# Reading a minibinder interface on RraB

The binder covers two neighbouring surfaces of ribonuclease E inhibitor RraB from Pyxidicoccus. One is a helix near the N terminus, where proline, alanine, valine and leucine lie among glutamates. The other is a beta sheet with an exposed edge, bearing tyrosines and acidic side chains.

Target sequence: MSGKAGSDSTPAVVAEALALRELLQSTANPSTPHCFQHYLYFPSRDVGTAVAQQLQARGFTVESRLGADGVNWLVLASHHLPLEPRIVEAARSSLEQLAREHGGEYDGWEAAPVTE

Starting minibinder, 94 residues: QPLSIRVELRRLTASSLAEARAQLRAEGVDVSALDLGRYGDVIDVTATLIEVRNLATGDELTIVYFRIRYRDADGREQTRDIFQSLPAALRLRR

Computed backbone of the complex, before any changes:
Amino acid sequence: MSGKAGSDSTPAVVAEALALRELLQSTANPSTPHCFQHYLYFPSRDVGTAVAQQLQARGFTVESRLGADGVNWLVLASHHLPLEPRIVEAARSSLEQLAREHGGEYDGWEAAPVTE
Amino acid sequence: QPLSIRVELRRLTASSLAEARAQLRAEGVDVSALDLGRYGDVIDVTATLIEVRNLATGDELTIVYFRIRYRDADGREQTRDIFQSLPAALRLRR
């Protein structure tokens, strides 16, 4: 499998794996599902709103608003995932692709355990 | 010589978000526009600066990973982990 080096070694993939390792080591119950909130940014309200509707239809809980820079439109998409690196990476990759397809950018996630 | 990825980690600990931001600024990292949300009684903040460089391409990425421990209104200890690049997380096109 000749592609394992280039496509799997991007700085974002490496940084995410390190963050997940930290999260797993610090979580009292690593089997607990976590609410992951993903940050997507778009160049306009119209584009961001369209993506938000698509994500909502896919089952995400979505917040759509002007970003902190006052220029880019923020789409916050939340769902529950287990703390499994391959699952988190697949979700990020899918959302990165969606953002790029609409002229936007995926900026990362935040996570908190689902307490109930 | 076969190394293609270089990773550097730096960890900072603070007792408040304001202190964490100040420490990061002293390290040359500005997080003032980062939307970290509001927390109740903050116990501590750990900020891990993750610098990744692809030596073959020269591509670089800097990420700040936050771990915030706080006590909510019910007195329960809570944790939130935040993985965002500073420019990318806020889309600060400067």

All structures and outcomes here come from computational prediction, and none has been confirmed by experiment. Each variant is compared with the parent sequence, meaning the best design up to that point.

## Along the target helix

Binder Leu61, on strand 3, rests against target Pro11 and Ala12. Which should bind more strongly, the parent sequence or a variant taking leucine 61 to phenylalanine?

The parent is predicted to bind more strongly and is kept. The variant cannot be placed reliably on the target, so its contacts are unknown. A rigid ring may fit the start of the helix less easily than leucine.

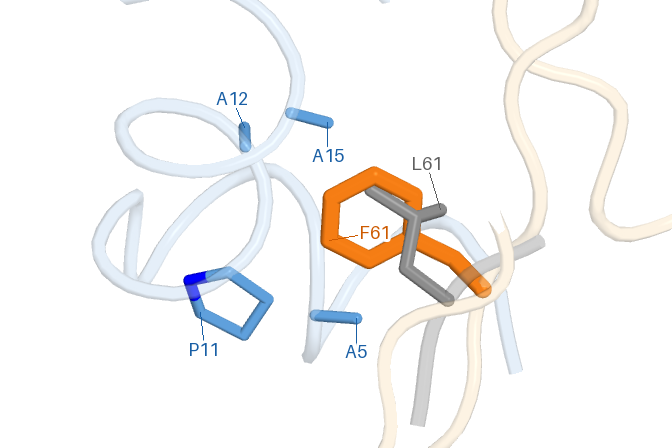
Leucine 61 to phenylalanine, with the old side chain gray, the new one orange, and target Ala5, Pro11, Ala12 and Ala15 blue. The close-ups each come from a single predicted structure, whose polar contacts are dashed; the description keeps to bonds found in a majority of the models.

Binder Asp59, also on strand 3, only grazes target Pro11. Would you agree that changing aspartate 59 to glutamate makes a better binder?

The prediction agrees, and Glu59 joins the parent sequence. It lies against Pro11, as binder Asn54 now does too. The extra methylene may add reach without altering charge, though that contact need not be the cause of the gain.

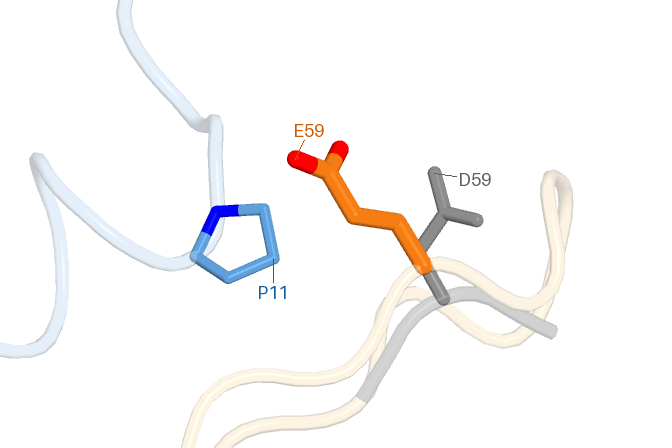
Aspartate 59 to glutamate, beside target Pro11.

On strand 2, binder Val52 nestles among target Pro11, Val14 and Ala15. If you mutate valine 52 to serine, is the result stronger or weaker?

Far weaker, by prediction, so valine stays. No dependable binding arrangement emerges. A small polar side chain probably covers this nonpolar patch poorly, and its hydroxyl would be costly to bury.

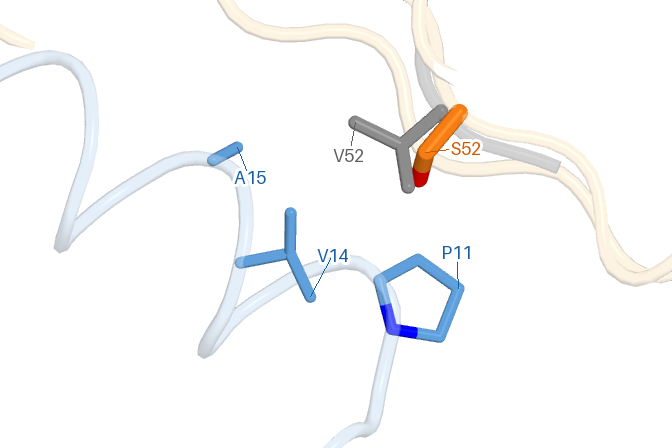
Valine 52 to serine, overlaid near target Pro11, Val14 and Ala15.

Binder Ile50, on the same strand, touches target Ala15 and Leu18. How does isoleucine 50 to methionine rank against the parent sequence?

The variant has the stronger predicted binding and is carried forward. Met50 touches the same residues, while binder Ile5 gains target Pro11 and binder Val52 loses Ala15. A longer side chain without a branch beside the backbone may let the sheet settle more comfortably on the helix.

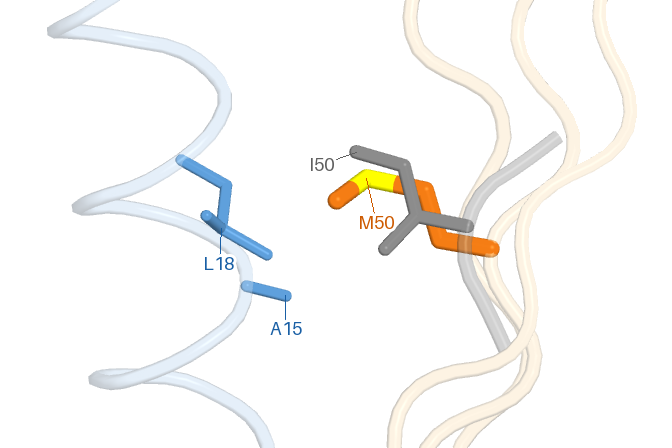
Isoleucine 50 to methionine, with target Ala15 and Leu18.

## The strand pairing and its surroundings

Leu90, in the binder's second helix, has no lasting contact with the target. Is it fair to claim that leucine 90 to arginine improves binding?

No, computed binding is far worse, and leucine is retained. Arg90 finds no steady partner either, but the binder shifts and its Met50 loses target Leu18. The contacts do not explain so large a drop; the charge may disturb the binder's own packing.

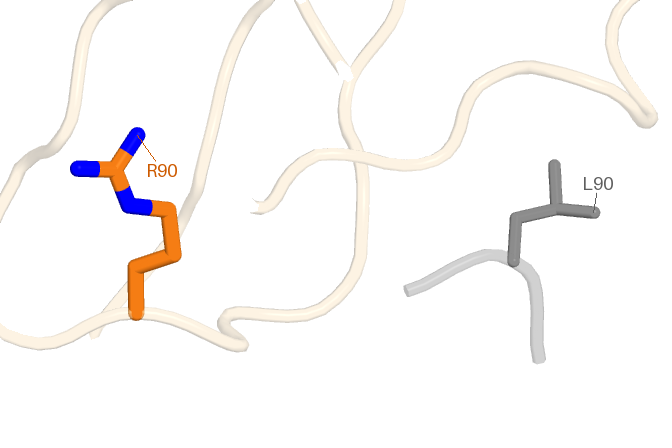
Leucine 90 to arginine, with the binders overlaid and no target residue close enough to draw.

Binder Phe83, on strand 4, sits against target Ala15, Glu16, Ala19 and Trp109, and its backbone hydrogen bonds to that of Trp109. Would phenylalanine 83 to methionine strengthen or weaken binding?

It greatly weakens predicted binding and is dropped. The variant has no trustworthy placement. Methionine is nonpolar, but probably cannot replace a broad ring spanning the target's helix and sheet.

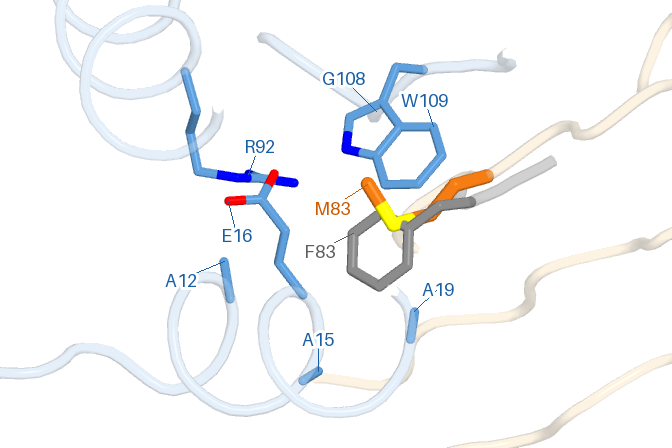
Phenylalanine 83 to methionine, overlaid among target residues including Ala15, Glu16, Ala19 and Trp109.

Next along the strand, binder Gln84 leans on target Tyr39. Which ranks higher, glutamine 84 to arginine or the parent sequence?

The variant is modelled as stronger and becomes the parent. Arg84 lies against target Tyr39 and Gly108 and hydrogen bonds to Tyr41 and the Asp107 backbone. The binder's own Tyr39 gains a hydrogen bond to target Glu110, while binder Asp35 loses a backbone hydrogen bond with target Tyr39, and binder Met50 loses contact with Leu18. Arginine's long side chain plausibly helps by covering more of the sheet.

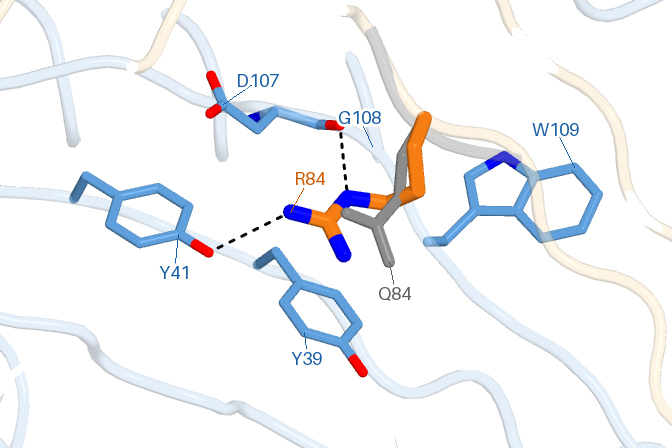
Glutamine 84 to arginine, with target Tyr39, Tyr41, Asp107, Gly108 and Trp109.

In this parent, binder Phe83 still bridges the target helix and Trp109. Do you agree that phenylalanine 83 to glutamine gives a better binder?

The prediction is for much worse binding, so Phe83 remains. The variant's position on the target is uncertain. A flexible, polar amide is probably ill suited to a site lined by alanines and tryptophan.

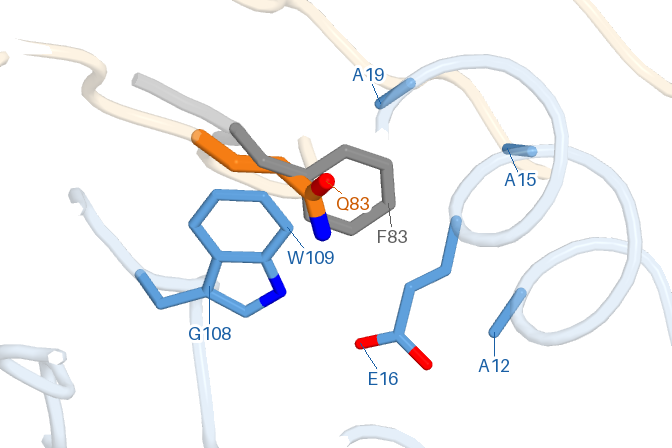
Phenylalanine 83 to glutamine, overlaid among target residues including Ala15, Glu16, Ala19 and Trp109.

## The helix tip and the sheet edge

Binder Glu59 lies against target Pro11. If you return glutamate 59 to aspartate, do you expect stronger or weaker binding?

Neither: predicted binding is comparable, and Glu59 stays. Aspartate again only brushes Pro11. Glutamate's earlier advantage does not show in this background, which suggests that the contact is not essential.

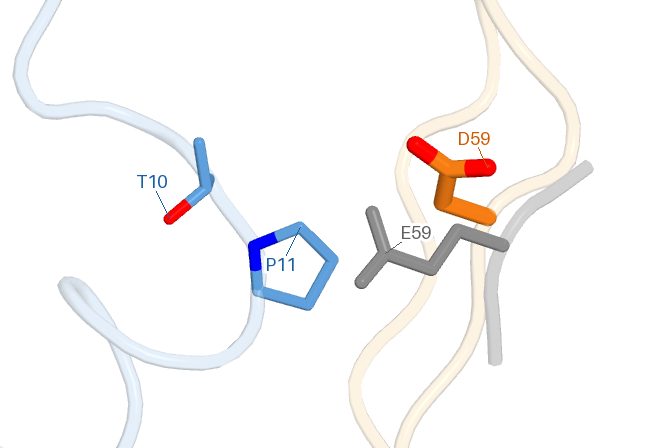
Glutamate 59 to aspartate, near target Thr10 and Pro11.

Binder Ala88, in the second helix, touches target Asp107 in the starting design but has no steady target contact in the current parent. How would you rank alanine 88 to glycine against that parent?

They look equivalent in the prediction, and alanine is kept. Gly88 makes no lasting contact either, so the missing methyl group seems to matter little to the interface.

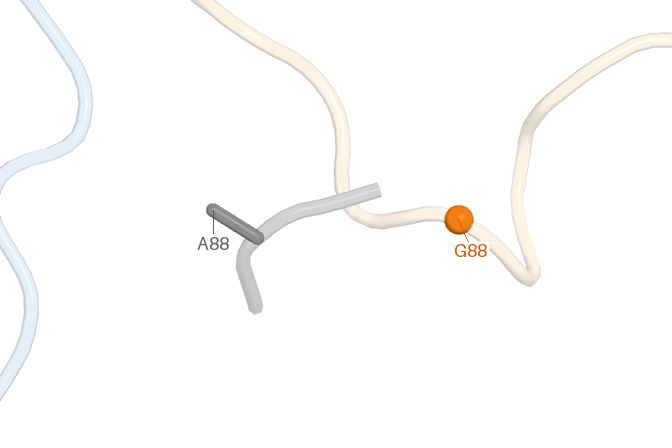
Alanine 88 to glycine, with the binders overlaid and no target residue within drawing range.

On strand 4, binder Ser85 shares a backbone hydrogen bond with target Asp107. Does the claim that serine 85 to proline improves binding hold?

No, computed binding is about equal, and serine stays. Proline, which has no backbone amide hydrogen, loses the bond and only skims Asp107 and Gly108. Binder Met50 trades target Ala19 for Leu18, and binder Ile63 gains Ala15. This end of the pairing may be dispensable, or the repacking may compensate.

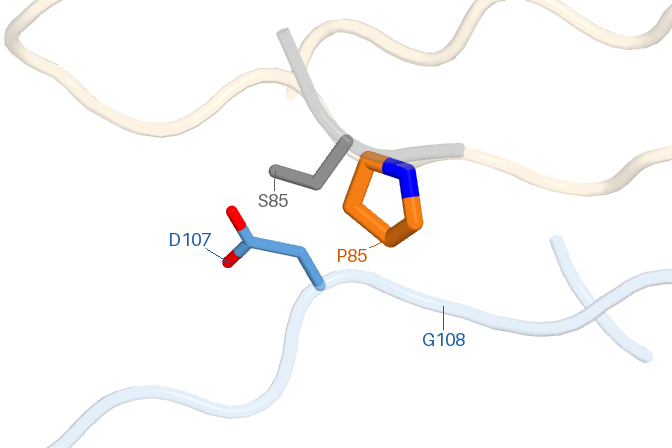
Serine 85 to proline, beside target Asp107 and Gly108.

Binder Arg84 covers target Tyr39 and Gly108 while bonding to Tyr41 and the Asp107 backbone. Would arginine 84 to serine leave a stronger or weaker binder?

A far weaker one is predicted, so arginine is retained. Ser84 hydrogen bonds to Asp107 but gives up the other contacts, and binder Tyr65 loses its bond to the target Ala19 backbone. Serine is probably too short to cover this part of the sheet.

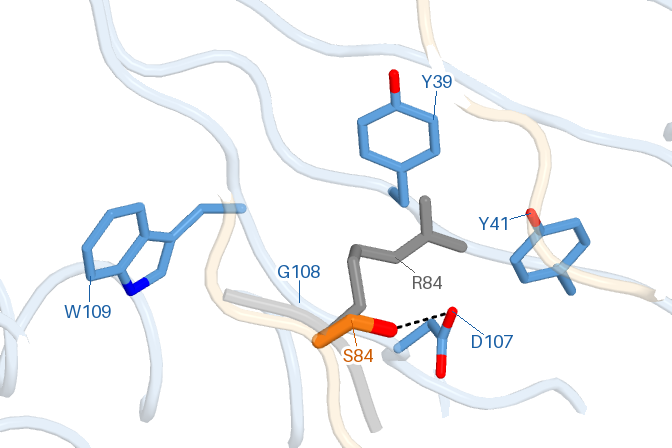
Arginine 84 to serine, with target Tyr39, Tyr41, Asp107, Gly108 and Trp109.

Earlier on strand 4, binder Arg80 lies along target Glu110 and forms a salt bridge with it. Which binds more strongly, arginine 80 to tyrosine or the parent sequence?

The prediction does not separate them, and the parent is kept. Tyr80 rests on target Ala112 instead. The new packing may offset the lost salt bridge, or that bridge may contribute little.

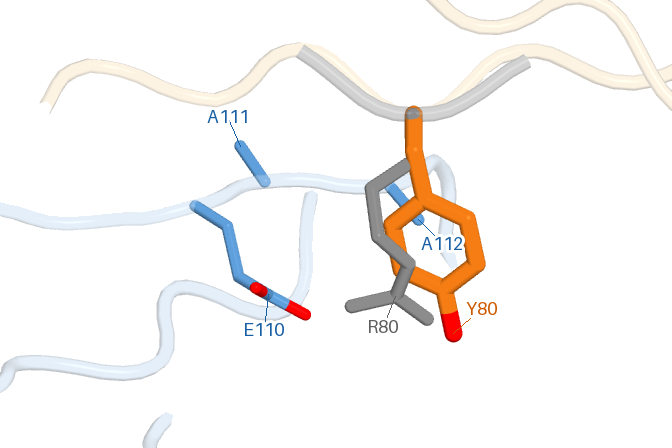
Arginine 80 to tyrosine, near target Glu110, Ala111 and Ala112.

Back at the helix tip, binder Glu59 contacts target Pro11. Would you accept that glutamate 59 to asparagine is an improvement?

Modelled binding is about the same, so the mutation is not adopted. Asn59 touches target Asp8 and Pro11 and hydrogen bonds to the Asp8 backbone. Binder Asn54 also bonds to Asp8, and binder Met50 and Val52 gain target Leu18 and Val14 respectively, while binder Val7 loses Leu18. Bonds to an exposed loop may do little more than replace bonds to water.

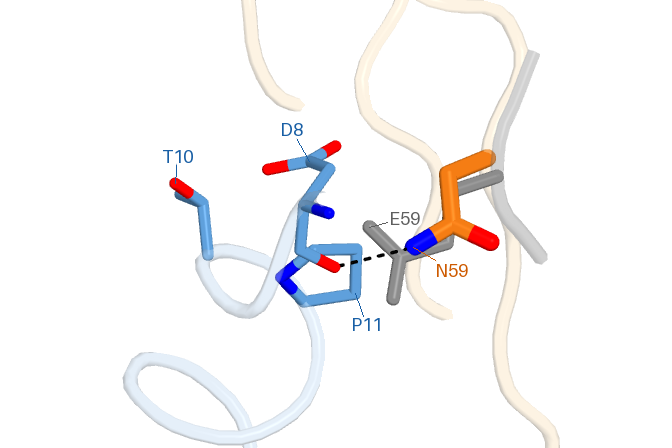
Glutamate 59 to asparagine, with target Asp8, Thr10 and Pro11.

Binder Asn54, on strand 2, also touches target Pro11. If you change asparagine 54 to glutamate, does binding strengthen or weaken?

Neither is predicted, and Asn54 stays. Glu54 keeps the Pro11 contact, suggesting that this rim position has room for extra length and a negative charge.

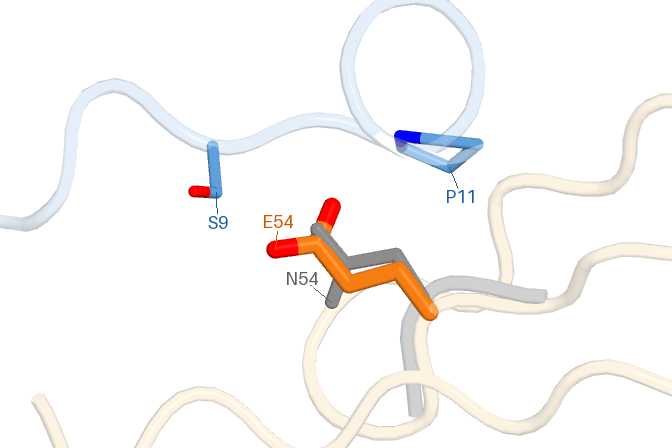
Asparagine 54 to glutamate, near target Ser9 and Pro11.

## Across the helix and sheet

Binder Phe83 sets its ring against target Ala15, Glu16, Ala19 and Trp109 and pairs with the Trp109 backbone. Where does phenylalanine 83 to proline rank beside the parent sequence?

Far below it in predicted binding, so the parent stands. The binder adopts a different pose, with no persistent target contact from Pro83. Proline removes both the aromatic ring and the backbone hydrogen bond donor, probably undermining packing and strand pairing together.

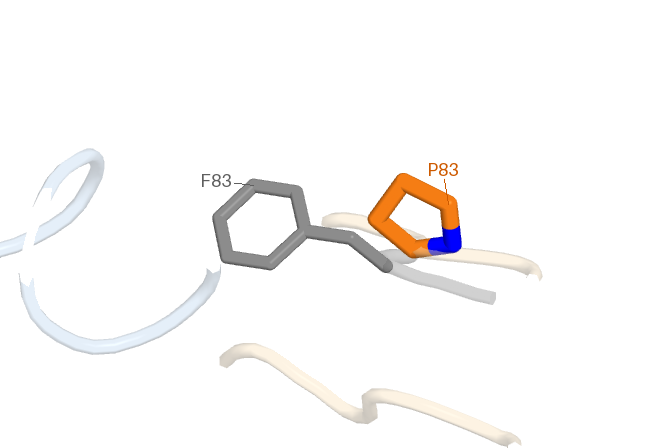
Phenylalanine 83 to proline, with the binders overlaid and no target residue near enough to show.

Binder Met50 now touches target Ala15 and Ala19. Do you agree that methionine 50 to tyrosine binds better?

The computed result is about equal, and methionine is kept. Tyr50 contacts Ala15 and Leu18. Binder Asp35 gains a salt bridge with target Arg65, and binder Arg80 reaches Ala112, but binder Tyr65 and Arg67 lose hydrogen bonds to the target helix backbone. The site seems to accept a large ring through offsetting adjustments.

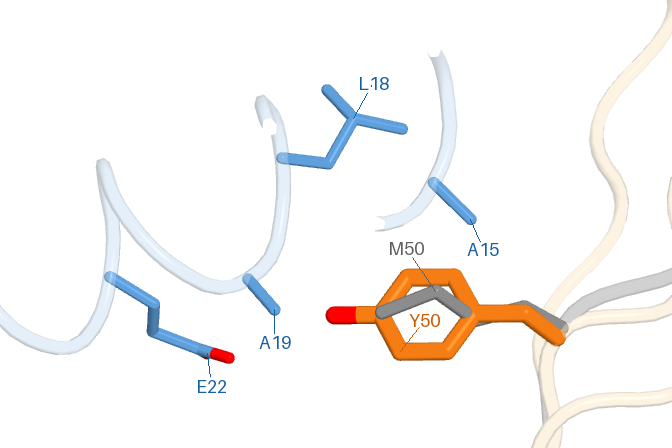
Methionine 50 to tyrosine, with target Ala15, Leu18, Ala19 and Glu22.

On strand 3, binder Tyr65 lies over target Ala19 and Glu22 and hydrogen bonds to the Ala19 backbone. Would you call tyrosine 65 to phenylalanine stronger or weaker?

Neither, as expected binding is comparable, and tyrosine remains. Phe65 keeps only the packing against Ala19, suggesting that the hydroxyl adds little.

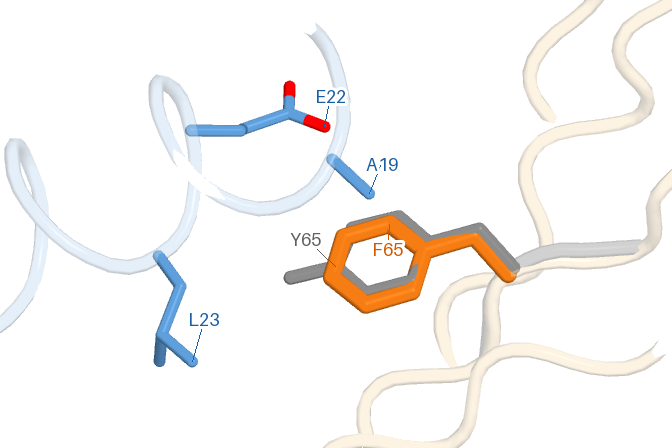
Tyrosine 65 to phenylalanine, near target Ala19, Glu22 and Leu23.

Binder Arg84 combines packing against target Tyr39 and Gly108 with hydrogen bonds to Tyr41 and the Asp107 backbone. Which is stronger, arginine 84 to leucine or the parent sequence?

They are predicted to be equivalent, and arginine stays. Leu84 keeps the packing without those bonds. Binder Asp35 exchanges packing on target Tyr39 for a backbone hydrogen bond, binder Tyr39 loses its bond to Glu110, and binder Met50 moves from Ala19 to Leu18. Since leucine matches arginine while glutamine and serine fall short, covering both target Tyr39 and Gly108 probably matters more than charge.

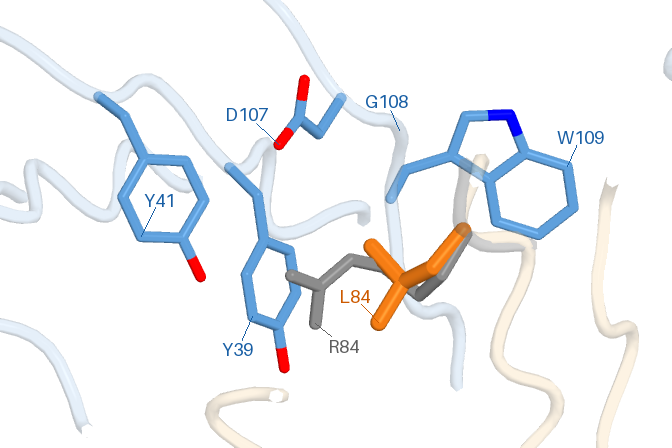
Arginine 84 to leucine, with target Tyr39, Tyr41, Asp107, Gly108 and Trp109.

## The whole interface

The best design combines aspartate 59 to glutamate, isoleucine 50 to methionine and glutamine 84 to arginine. Its predicted binding is far better than that of the starting design, and its interface is modelled with confidence.

Final sequence: QPLSIRVELRRLTASSLAEARAQLRAEGVDVSALDLGRYGDVIDVTATLMEVRNLATGEELTIVYFRIRYRDADGREQTRDIFRSLPAALRLRR

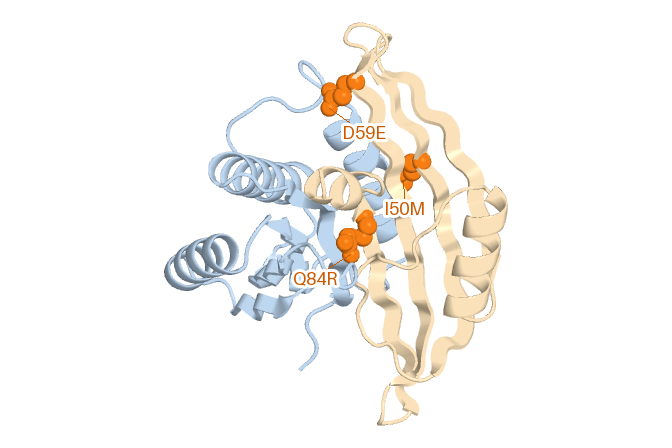
The final complex, with the target pale blue, the binder pale orange, and side chains that differ from the start as orange spheres.

The predictions favor a binder that pairs a strand with the target's sheet edge and lays nonpolar side chains over its helix. Binder Phe83 links these surfaces, and methionine, glutamine and proline are all very poor substitutes. Position 84 favors a side chain that covers target Tyr39 and Gly108, as arginine and leucine do. Along the helix, the preferred binder residues are valine at 52, leucine at 61, and methionine or tyrosine at 50.

Binder positions 54, 59, 65, 80, 85 and 88 tolerate the single mutations tried in the final background, even where a hydrogen bond or salt bridge is lost. The predictions argue against serine at 52 or 84, phenylalanine at 61, and arginine at 90, a position that matters despite having no steady contact with the target.